# Substitutions in a nanobody against an anti-sigma factor antagonist

The target was an anti-sigma factor antagonist from the Terrabacteria group.

Target sequence: MAQQMTETSVRPVDNAASVIDILGEITARSEEQLMEAYARASGAETRVVILNFVRLDYMNSGGIGLLVTMLVRANRQKQKLCVYGLNEHYRQIFELTRLDEAIAIYDDEPAAVAGAKAS

Starting nanobody, numbered sequentially along the chain: QVQLVESGGGMVQPGGSLRLSCAASGFTFSRSIMSWVRRAPGKGPEWVSVILPVGGITSYADSVEGRFTISRDNAKNTLYLQMNSLKPEDTALYYCARFRRDGPYGEITYWGQGTQVTVSS

Predicted complex (target, then binder):
Amino acid sequence: MAQQMTETSVRPVDNAASVIDILGEITARSEEQLMEAYARASGAETRVVILNFVRLDYMNSGGIGLLVTMLVRANRQKQKLCVYGLNEHYRQIFELTRLDEAIAIYDDEPAAVAGAKAS
Amino acid sequence: QVQLVESGGGMVQPGGSLRLSCAASGFTFSRSIMSWVRRAPGKGPEWVSVILPVGGITSYADSVEGRFTISRDNAKNTLYLQMNSLKPEDTALYYCARFRRDGPYGEITYWGQGTQVTVSS
């Protein structure tokens, strides 16, 4: 079987919020898996899509580009996109690229669910 | 006080090229996520491309990927869109926009009148 570099799963956490769990890598090669996960997470009632990066091992600039694509798609659907589980390295990358100004960063899933709804 | 002034549109035959420019003022352009959005006749807005303030990180709509290139010159506060291999479907009013999170859903805001691109078949 082909080597899996990116694995995703989608978990609804309430009527308006879904979590995408991401394991492994996010690079340009992750496009199909990541965008299919977004499509599964994004129902008509979905207002918040949360990316769980706790088990993210690696992400490069091609992968950041995919997150920007997802952000634009979420914006068109009037959804918030936010993340939790970034390690210090990737948190700094979000800050240096200013992606943190478009994608809210939370410490854990309860904080992400609560923060996304408080807006 | 935010101003975004688009230019460089025009009429071109299918397969042709155009380069759009957007002059920005009234905000810190070099720290802003910037995008191009277009409105075709009778249709709502369609996202075209986004560029992060740290160069080299870009994203494109599927319909334009491989044909359009977004770029920026932070020293000149200018955003660009190089459009190659133009198709009649690219006919639209093109706006540059500052991408921001301060709305409830990460809204994109337009400023200015846009620049018309017409690709005649």

All structures and effects of substitutions were computed predictions, not measurements.

## Trial 1: Ser59Val/Pro104Val

The Ser59Val/Pro104Val variant's predicted grip on the target was tighter than the starting design's. In CDR2, Ser59 had touched target Val68 and hydrogen-bonded to Thr69. Val59 gave up that bond and lay against target Gly65 and Val68, a helical surface that plausibly suited a nonpolar side chain. In CDR3, Pro104 had grazed target Lys80, while Val104 made no stable contact. Neither substitution could be credited alone, and both entered the baseline, the best design so far.

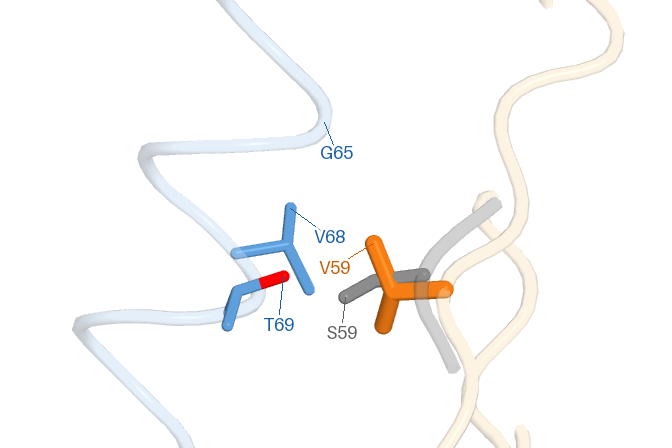
Ser59Val beside target Gly65, Val68 and Thr69, with the old side chain gray, the new one orange and target residues blue. The close-ups each come from a single predicted structure, whose polar contacts are dashed; some don't hold up in repeat predictions, and the text doesn't count them.

## Trial 2: Arg31Asp/Ile33Glu/Leu52Phe

Arg31Asp/Ile33Glu/Leu52Phe was predicted to be strongly destabilizing for binding and was discarded. In CDR1, Arg31 had sat near the like-charged target Arg98, which Ile33 touched. Leu52 in CDR2 had contacted target Val68, Thr97 and Leu99. Acidic residues might have complemented the target's arginine, but the variant could not be placed reliably, leaving the cause unresolved.

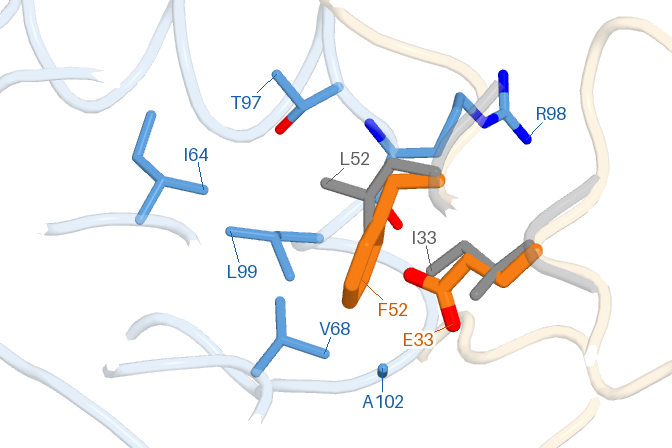
Leu52Phe and Ile33Glu laid onto the earlier pose, near target Val68, Thr97, Arg98 and Leu99.

## Trial 3: Ile33Asp

Once Ile33Asp was in the sequence, predicted affinity was far lower, so Ile33 stayed. It had rested against target Arg98, whereas the variant had no dependable binding position. Nonpolar contact with the arginine's long side chain probably mattered more here than an opposite charge.

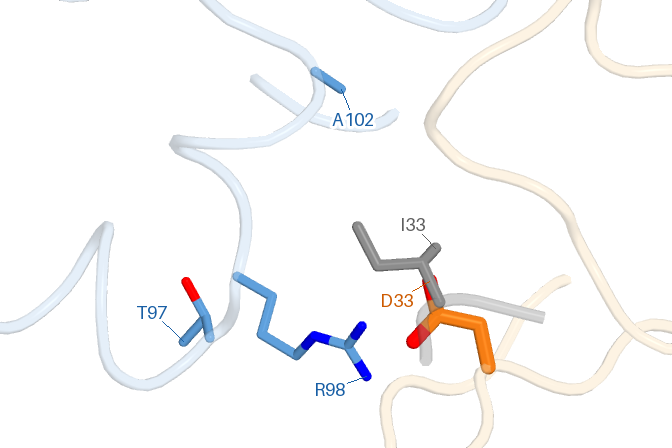
Ile33Asp with target Thr97, Arg98 and Ala102.

## Trial 4: Gly55Phe

Gly55Phe yielded a tighter predicted binder. Gly55 in CDR2 had made no lasting contact, but the new ring lay against target Leu96 and Thr97. Covering this end of a helix probably buried more nonpolar surface, outweighing a lost contact between framework Trp47 and target Arg76. Phe55 joined the baseline.

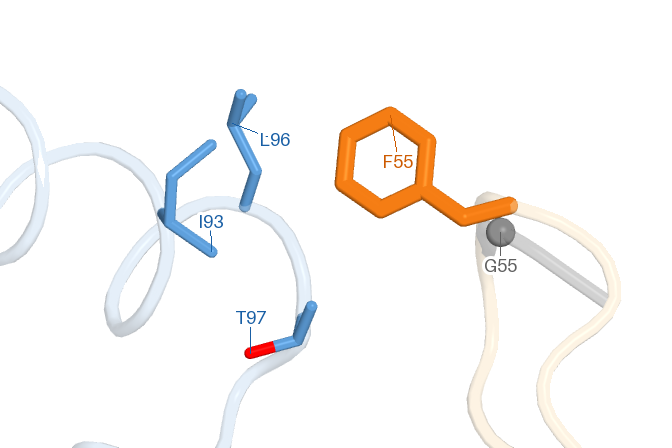
Gly55Phe with target Ile93, Leu96 and Thr97.

## Trial 5: Val50Tyr/Arg101Trp

According to the prediction, Val50Tyr/Arg101Trp bound far worse than the baseline. CDR2 position 50 traded target Val68 for Val72, and CDR3 position 101 traded target Glu101 for Leu71, Asn75 and Ala102. Binder Ile33 lost target Leu99. The large rings may have disturbed the existing fit despite finding partners of their own. Neither was kept.

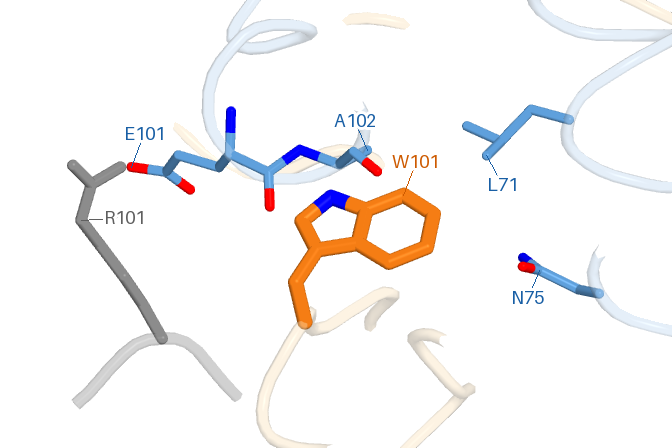
Arg101Trp with target Leu71, Asn75, Glu101 and Ala102, the old binder laid onto the new pose.

## Trial 6: Phe99Ser/Arg101Tyr

Under Phe99Ser/Arg101Tyr, computed affinity went down, and the pair was dropped. In CDR3, neither Phe99 nor Ser99 held a stable contact, and Tyr101 lost the arginine's contact with target Glu101. The binder shifted, separating its Ile33 from target Leu99 and its Val50 from target Val68. These CDR3 residues may have helped position the other loops.

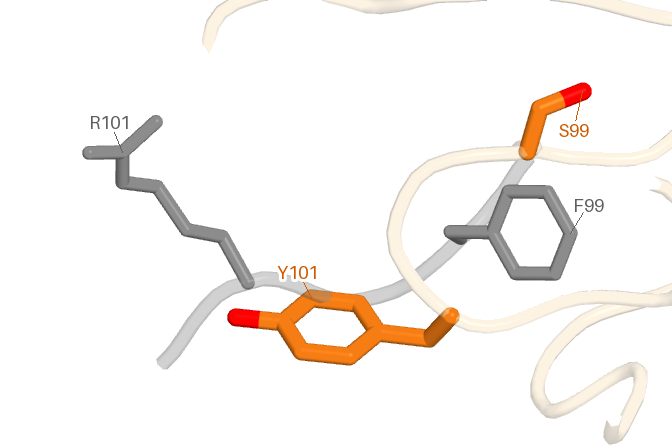
Phe99Ser and Arg101Tyr, the old binder laid onto the new pose, with no target residue near enough to draw.

## Trial 7: Pro53Glu

The Pro53Glu variant's modelled grip was far looser than the baseline's. Pro53 in CDR2 had fitted against target Thr97 and Arg98. Glu53 found no steady partner, although binder Arg31 gained contact with target Arg98. Proline's compact, rigid ring probably supplied a fit that a flexible acid could not, and it was retained.

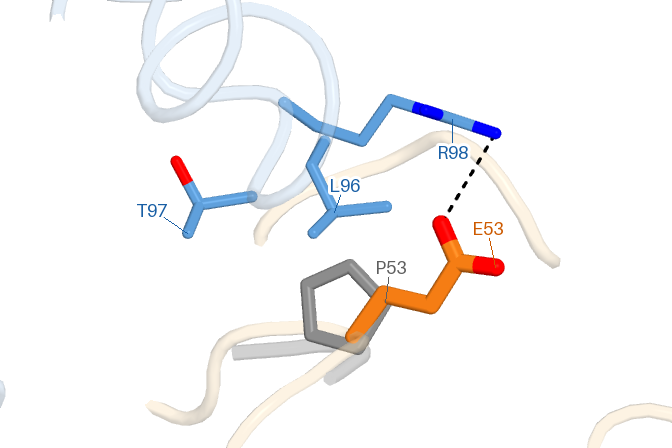
Pro53Glu with target Leu96, Thr97 and Arg98.

## Trial 8: Val50Met

For Val50Met, the computed verdict was destabilizing for binding. Val50 had sat against target Val68, while methionine only brushed Val68 and Val72. Contact with target Leu99 passed from binder Ile33 to Leu52. The site appeared to prefer a short, branched side chain to a longer hydrophobic one, and Val50 stayed.

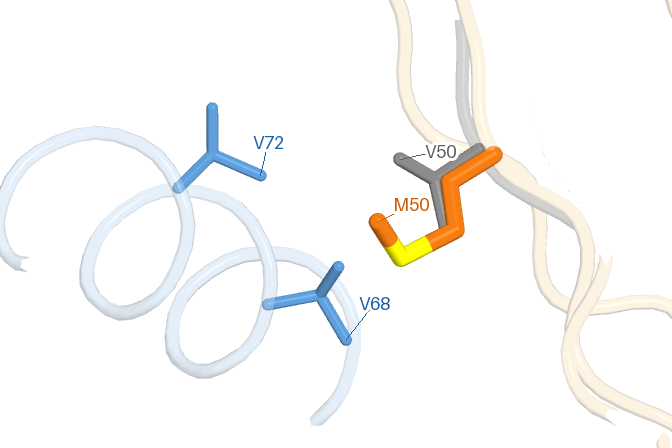
Val50Met with target Val68 and Val72.

## Trial 9: Pro53Ser/Val54Ile/Thr58Lys

With Pro53Ser/Val54Ile/Thr58Lys in CDR2, expected affinity was lower, and the baseline stood. Ser53 only skimmed target Leu96 and Thr97, replacing proline's closer fit with Thr97 and Arg98. Ile54 kept valine's contacts with target Leu96 and Thr97, and binder position 58 had no steady partner either way. Binder Pro45 gained a backbone hydrogen bond to target Arg76. Losing Pro53 seemed the likeliest cause, though it was not isolated here.

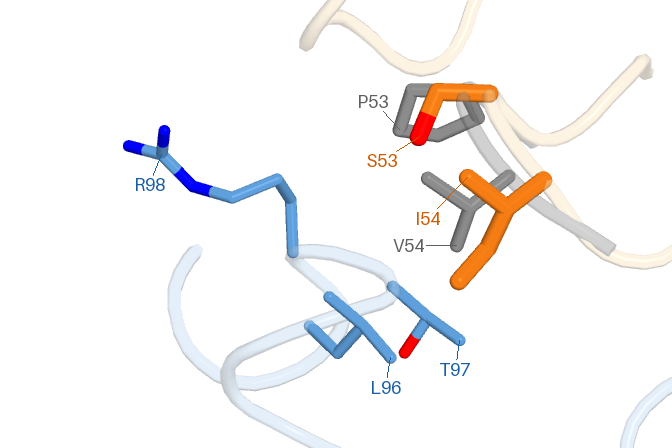
Pro53Ser and Val54Ile with target Leu96, Thr97 and Arg98.

## Trial 10: Ile57Glu

Ile57Glu yielded a far looser binder in the prediction and was rejected. Ile57 in CDR2 had covered target Ser61 and Ile64, while the variant gave no trustworthy arrangement of the complex. Burying a charge against the target's nonpolar Ile64 would probably have been costly.

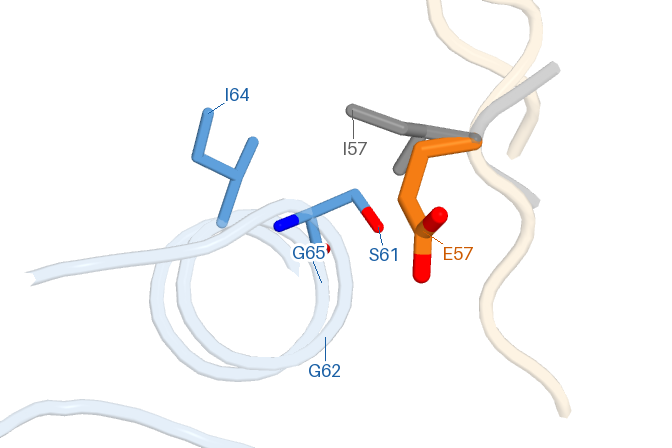
Ile57Glu with target Ser61, Gly62, Ile64 and Gly65.

## Trial 11: Phe55Val

The Phe55Val variant was predicted to bind far worse than the baseline. Valine kept neither of the ring's contacts with target Leu96 and Thr97, and binder Ile33 lost target Arg98. Hydrophobicity alone seemed insufficient without the reach of phenylalanine, which stayed.

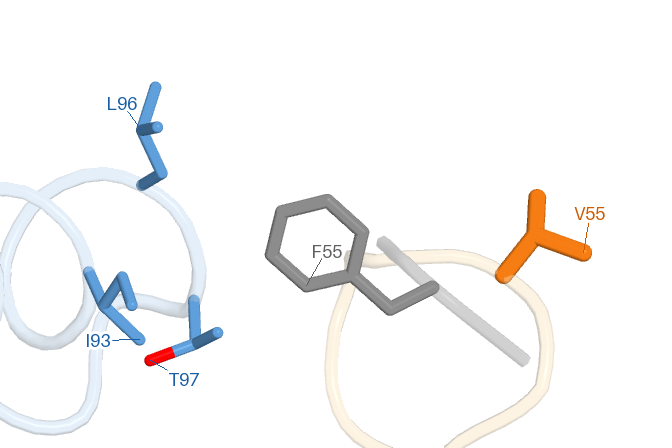
Phe55Val with target Ile93, Leu96 and Thr97.

## Trial 12: Arg100Gly/Asp102Tyr/Ile108Gln

Under Arg100Gly/Asp102Tyr/Ile108Gln, predicted affinity went up, and all three entered the baseline. None of the replaced CDR3 residues had held a steady contact. Gly100 and Tyr102 now grazed target Glu101 and Ala102, Tyr102 also brushed target Asn75, and Gln108 had no stable partner. Elsewhere, binder Tyr105 settled against target Asn75 and Arg76, and binder Arg31 no longer sat near the like-charged target Arg98. The benefit may have come indirectly from a rearranged loop, with no single substitution shown to be responsible.

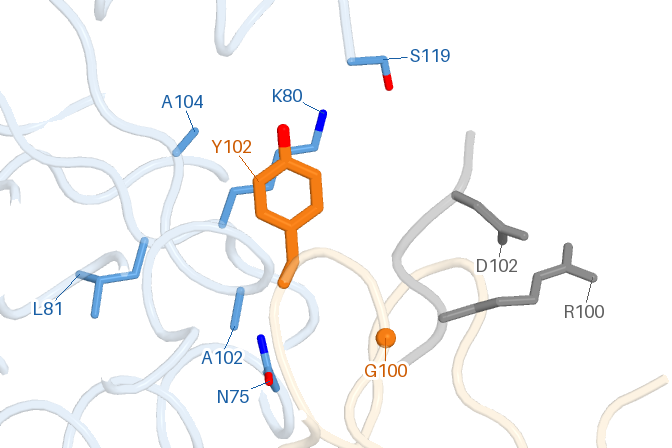
Asp102Tyr and Arg100Gly with target residues including Asn75 and Ala102, the old binder laid onto the new pose.

## Trial 13: Val54Ile

The Val54Ile variant's predicted grip was about as tight as before. Both residues contacted target Leu96 and Thr97, so the extra carbon apparently added little, and Val54 stayed. This also suggested that the loss in trial 9 had come from the other substitutions.

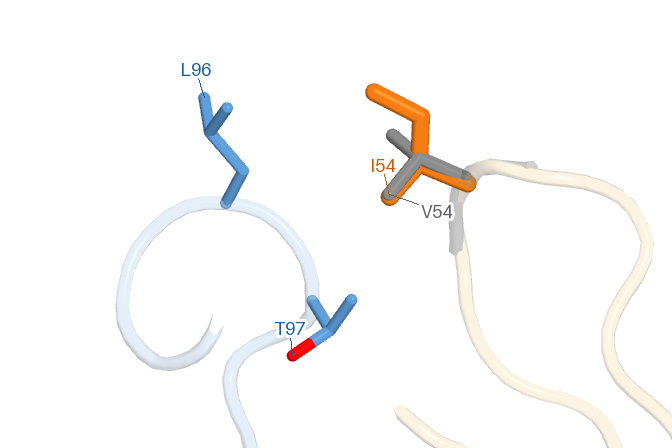
Val54Ile with target Leu96 and Thr97.

## Trial 14: Tyr105Phe/Gly106Ala

Tyr105Phe/Gly106Ala was computed to be roughly neutral for binding and was not adopted. In CDR3, Phe105 preserved tyrosine's contacts with target Asn75 and Arg76, while neither Gly106 nor Ala106 engaged the target steadily. Binder Phe99 gained target Val72 without evident benefit.

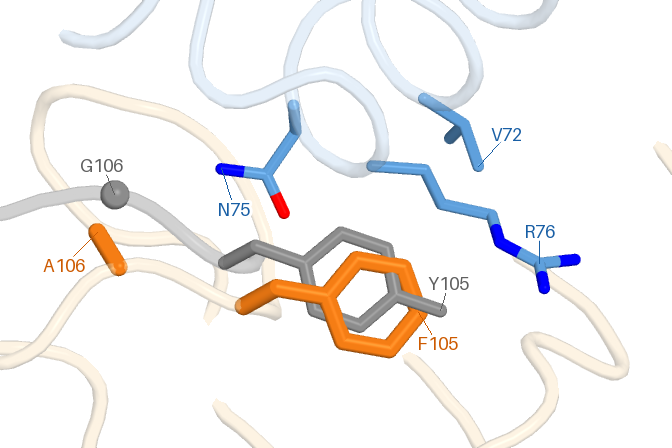
Tyr105Phe and Gly106Ala with target Val72, Asn75 and Arg76.

## Trial 15: Pro53Val/Tyr102Ser/Tyr105Leu

Once Pro53Val/Tyr102Ser/Tyr105Leu was introduced, modelled affinity was lower, and the baseline stood. Val53 touched target Thr97 and Arg98, where proline had touched only Thr97. Ser102 lost tyrosine's light contacts, and Leu105 let go of target Asn75 and Arg76. Binder Leu52 and Val59 gained target Leu99 and Thr69, respectively, but binder Arg31 again approached target Arg98. Lost aromatic contacts, a less rigid CDR2 or renewed repulsion could each have contributed.

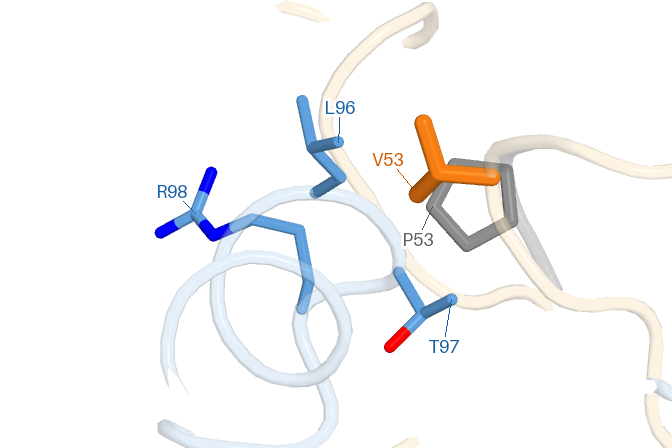
Pro53Val with target Leu96, Thr97 and Arg98.

## Trial 16: Pro53Gln

Pro53Gln produced a far looser predicted binder and was discarded. Gln53 kept proline's contact with target Thr97 and hydrogen-bonded to the backbone of Leu96 and Thr97. Binder Pro45 also gained a backbone hydrogen bond to target Arg76. These contacts did not explain the loss, which may have reflected proline's role in shaping CDR2.

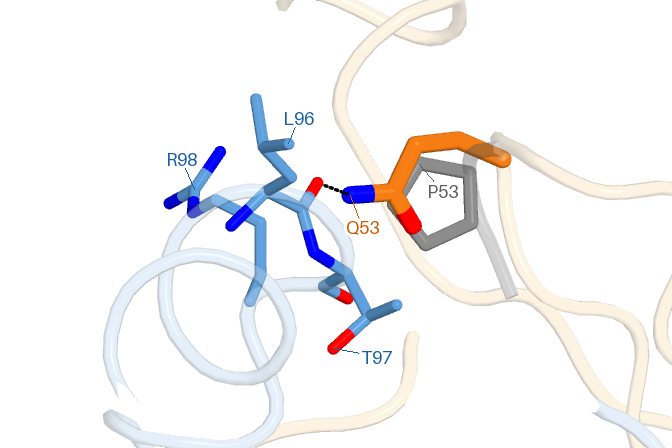
Pro53Gln with target Leu96, Thr97 and Arg98.

## Trial 17: Tyr105Phe

According to the prediction, Tyr105Phe alone bound about as well as the baseline. The ring still lay against target Asn75 and Arg76, and a backbone hydrogen bond to Asn75 appeared. Tyrosine's hydroxyl seemed dispensable, but removing it offered no clear gain, so Tyr105 stayed.

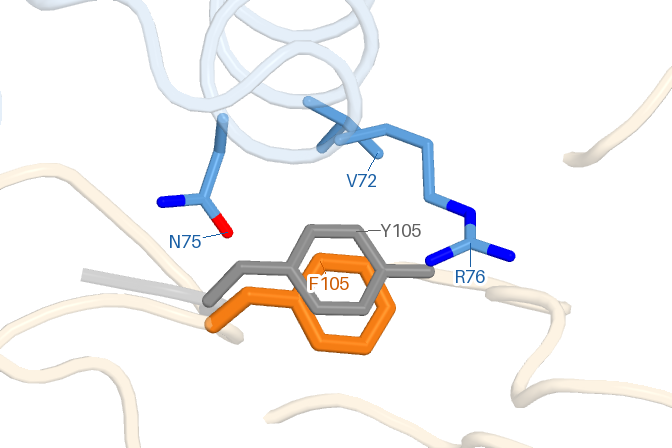
Tyr105Phe with target Val72, Asn75 and Arg76.

## Trial 18: Ile33Phe/Phe99Met/Tyr105Gln

Under Ile33Phe/Phe99Met/Tyr105Gln, expected affinity fell sharply, and none was kept. Phe33 retained contact with target Arg98 and Leu99, Met99 kept target Leu71 and added Val72, and Gln105 lost target Asn75 and Arg76. The binder moved, pulling its Leu52 and Pro53 off target Thr97 and its Val54 off target Leu96. Added bulk at binder position 33 or the missing CDR3 rings may have unseated CDR2.

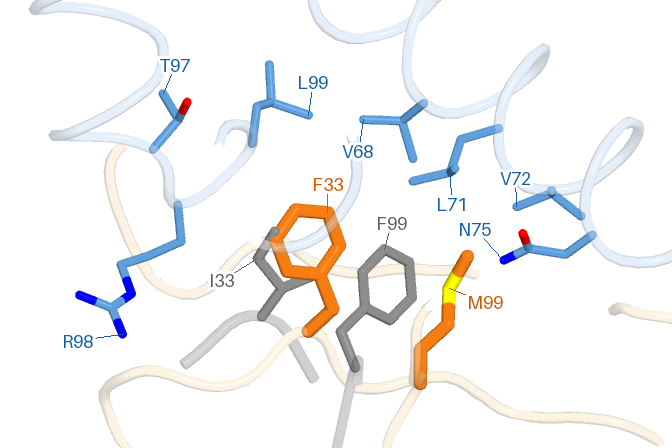
Ile33Phe and Phe99Met with target residues including Leu71, Val72, Arg98 and Leu99.

## The final design

The best design was the baseline set in trial 12. It carried Gly55Phe/Ser59Val/Arg100Gly/Asp102Tyr/Pro104Val/Ile108Gln and was predicted to bind far better than the starting nanobody, with a confidently modelled interface.

Final sequence: QVQLVESGGGMVQPGGSLRLSCAASGFTFSRSIMSWVRRAPGKGPEWVSVILPVFGITVYADSVEGRFTISRDNAKNTLYLQMNSLKPEDTALYYCARFGRYGVYGEQTYWGQGTQVTVSS

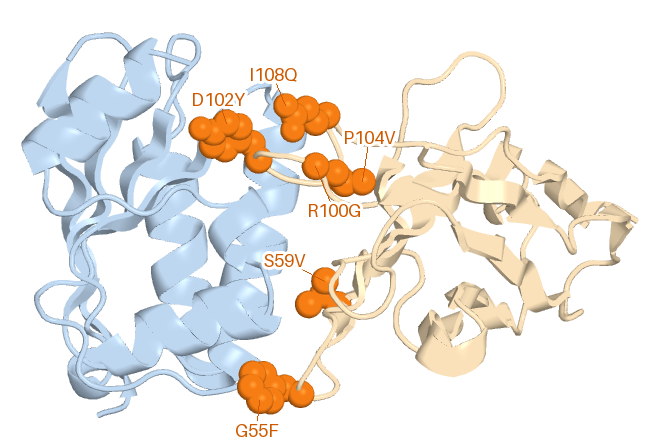
The final complex, with the target pale blue, the binder pale orange and side chains that differ from the start as orange spheres.

## What the predictions favored

The predictions favored a largely nonpolar CDR2 spanning two target helices. Binder Val50, Leu52, Ile57 and Val59 covered target Ser61, Ile64, Gly65 and Val68, while binder residues 52 to 55 gathered around target Thr97. Phe55, the only substitution shown to help on its own, also reached target Ile93 and Leu96. The preferred binder side chains were a large aromatic at 55, proline at 53, compact valine at 50 and isoleucine at 57, with valine or isoleucine equally acceptable at 54.

Around this core, binder Ile33 met target Arg98 and Leu99, binder Trp47 met target Val72, and binder Phe99 met target Leu71. Binder Val104 formed a backbone hydrogen bond to target Asn75, and either tyrosine or phenylalanine at binder position 105 suited target Asn75 and Arg76.

The predictions disfavored acidic residues at binder positions 33, 53 and 57, even though the first two lay beside a target arginine. They also disfavored a longer side chain at 50, valine at 55 and every variant lacking Pro53. Extra contacts or hydrogen bonds were not enough in themselves, and preserving the close nonpolar fit appeared to matter more.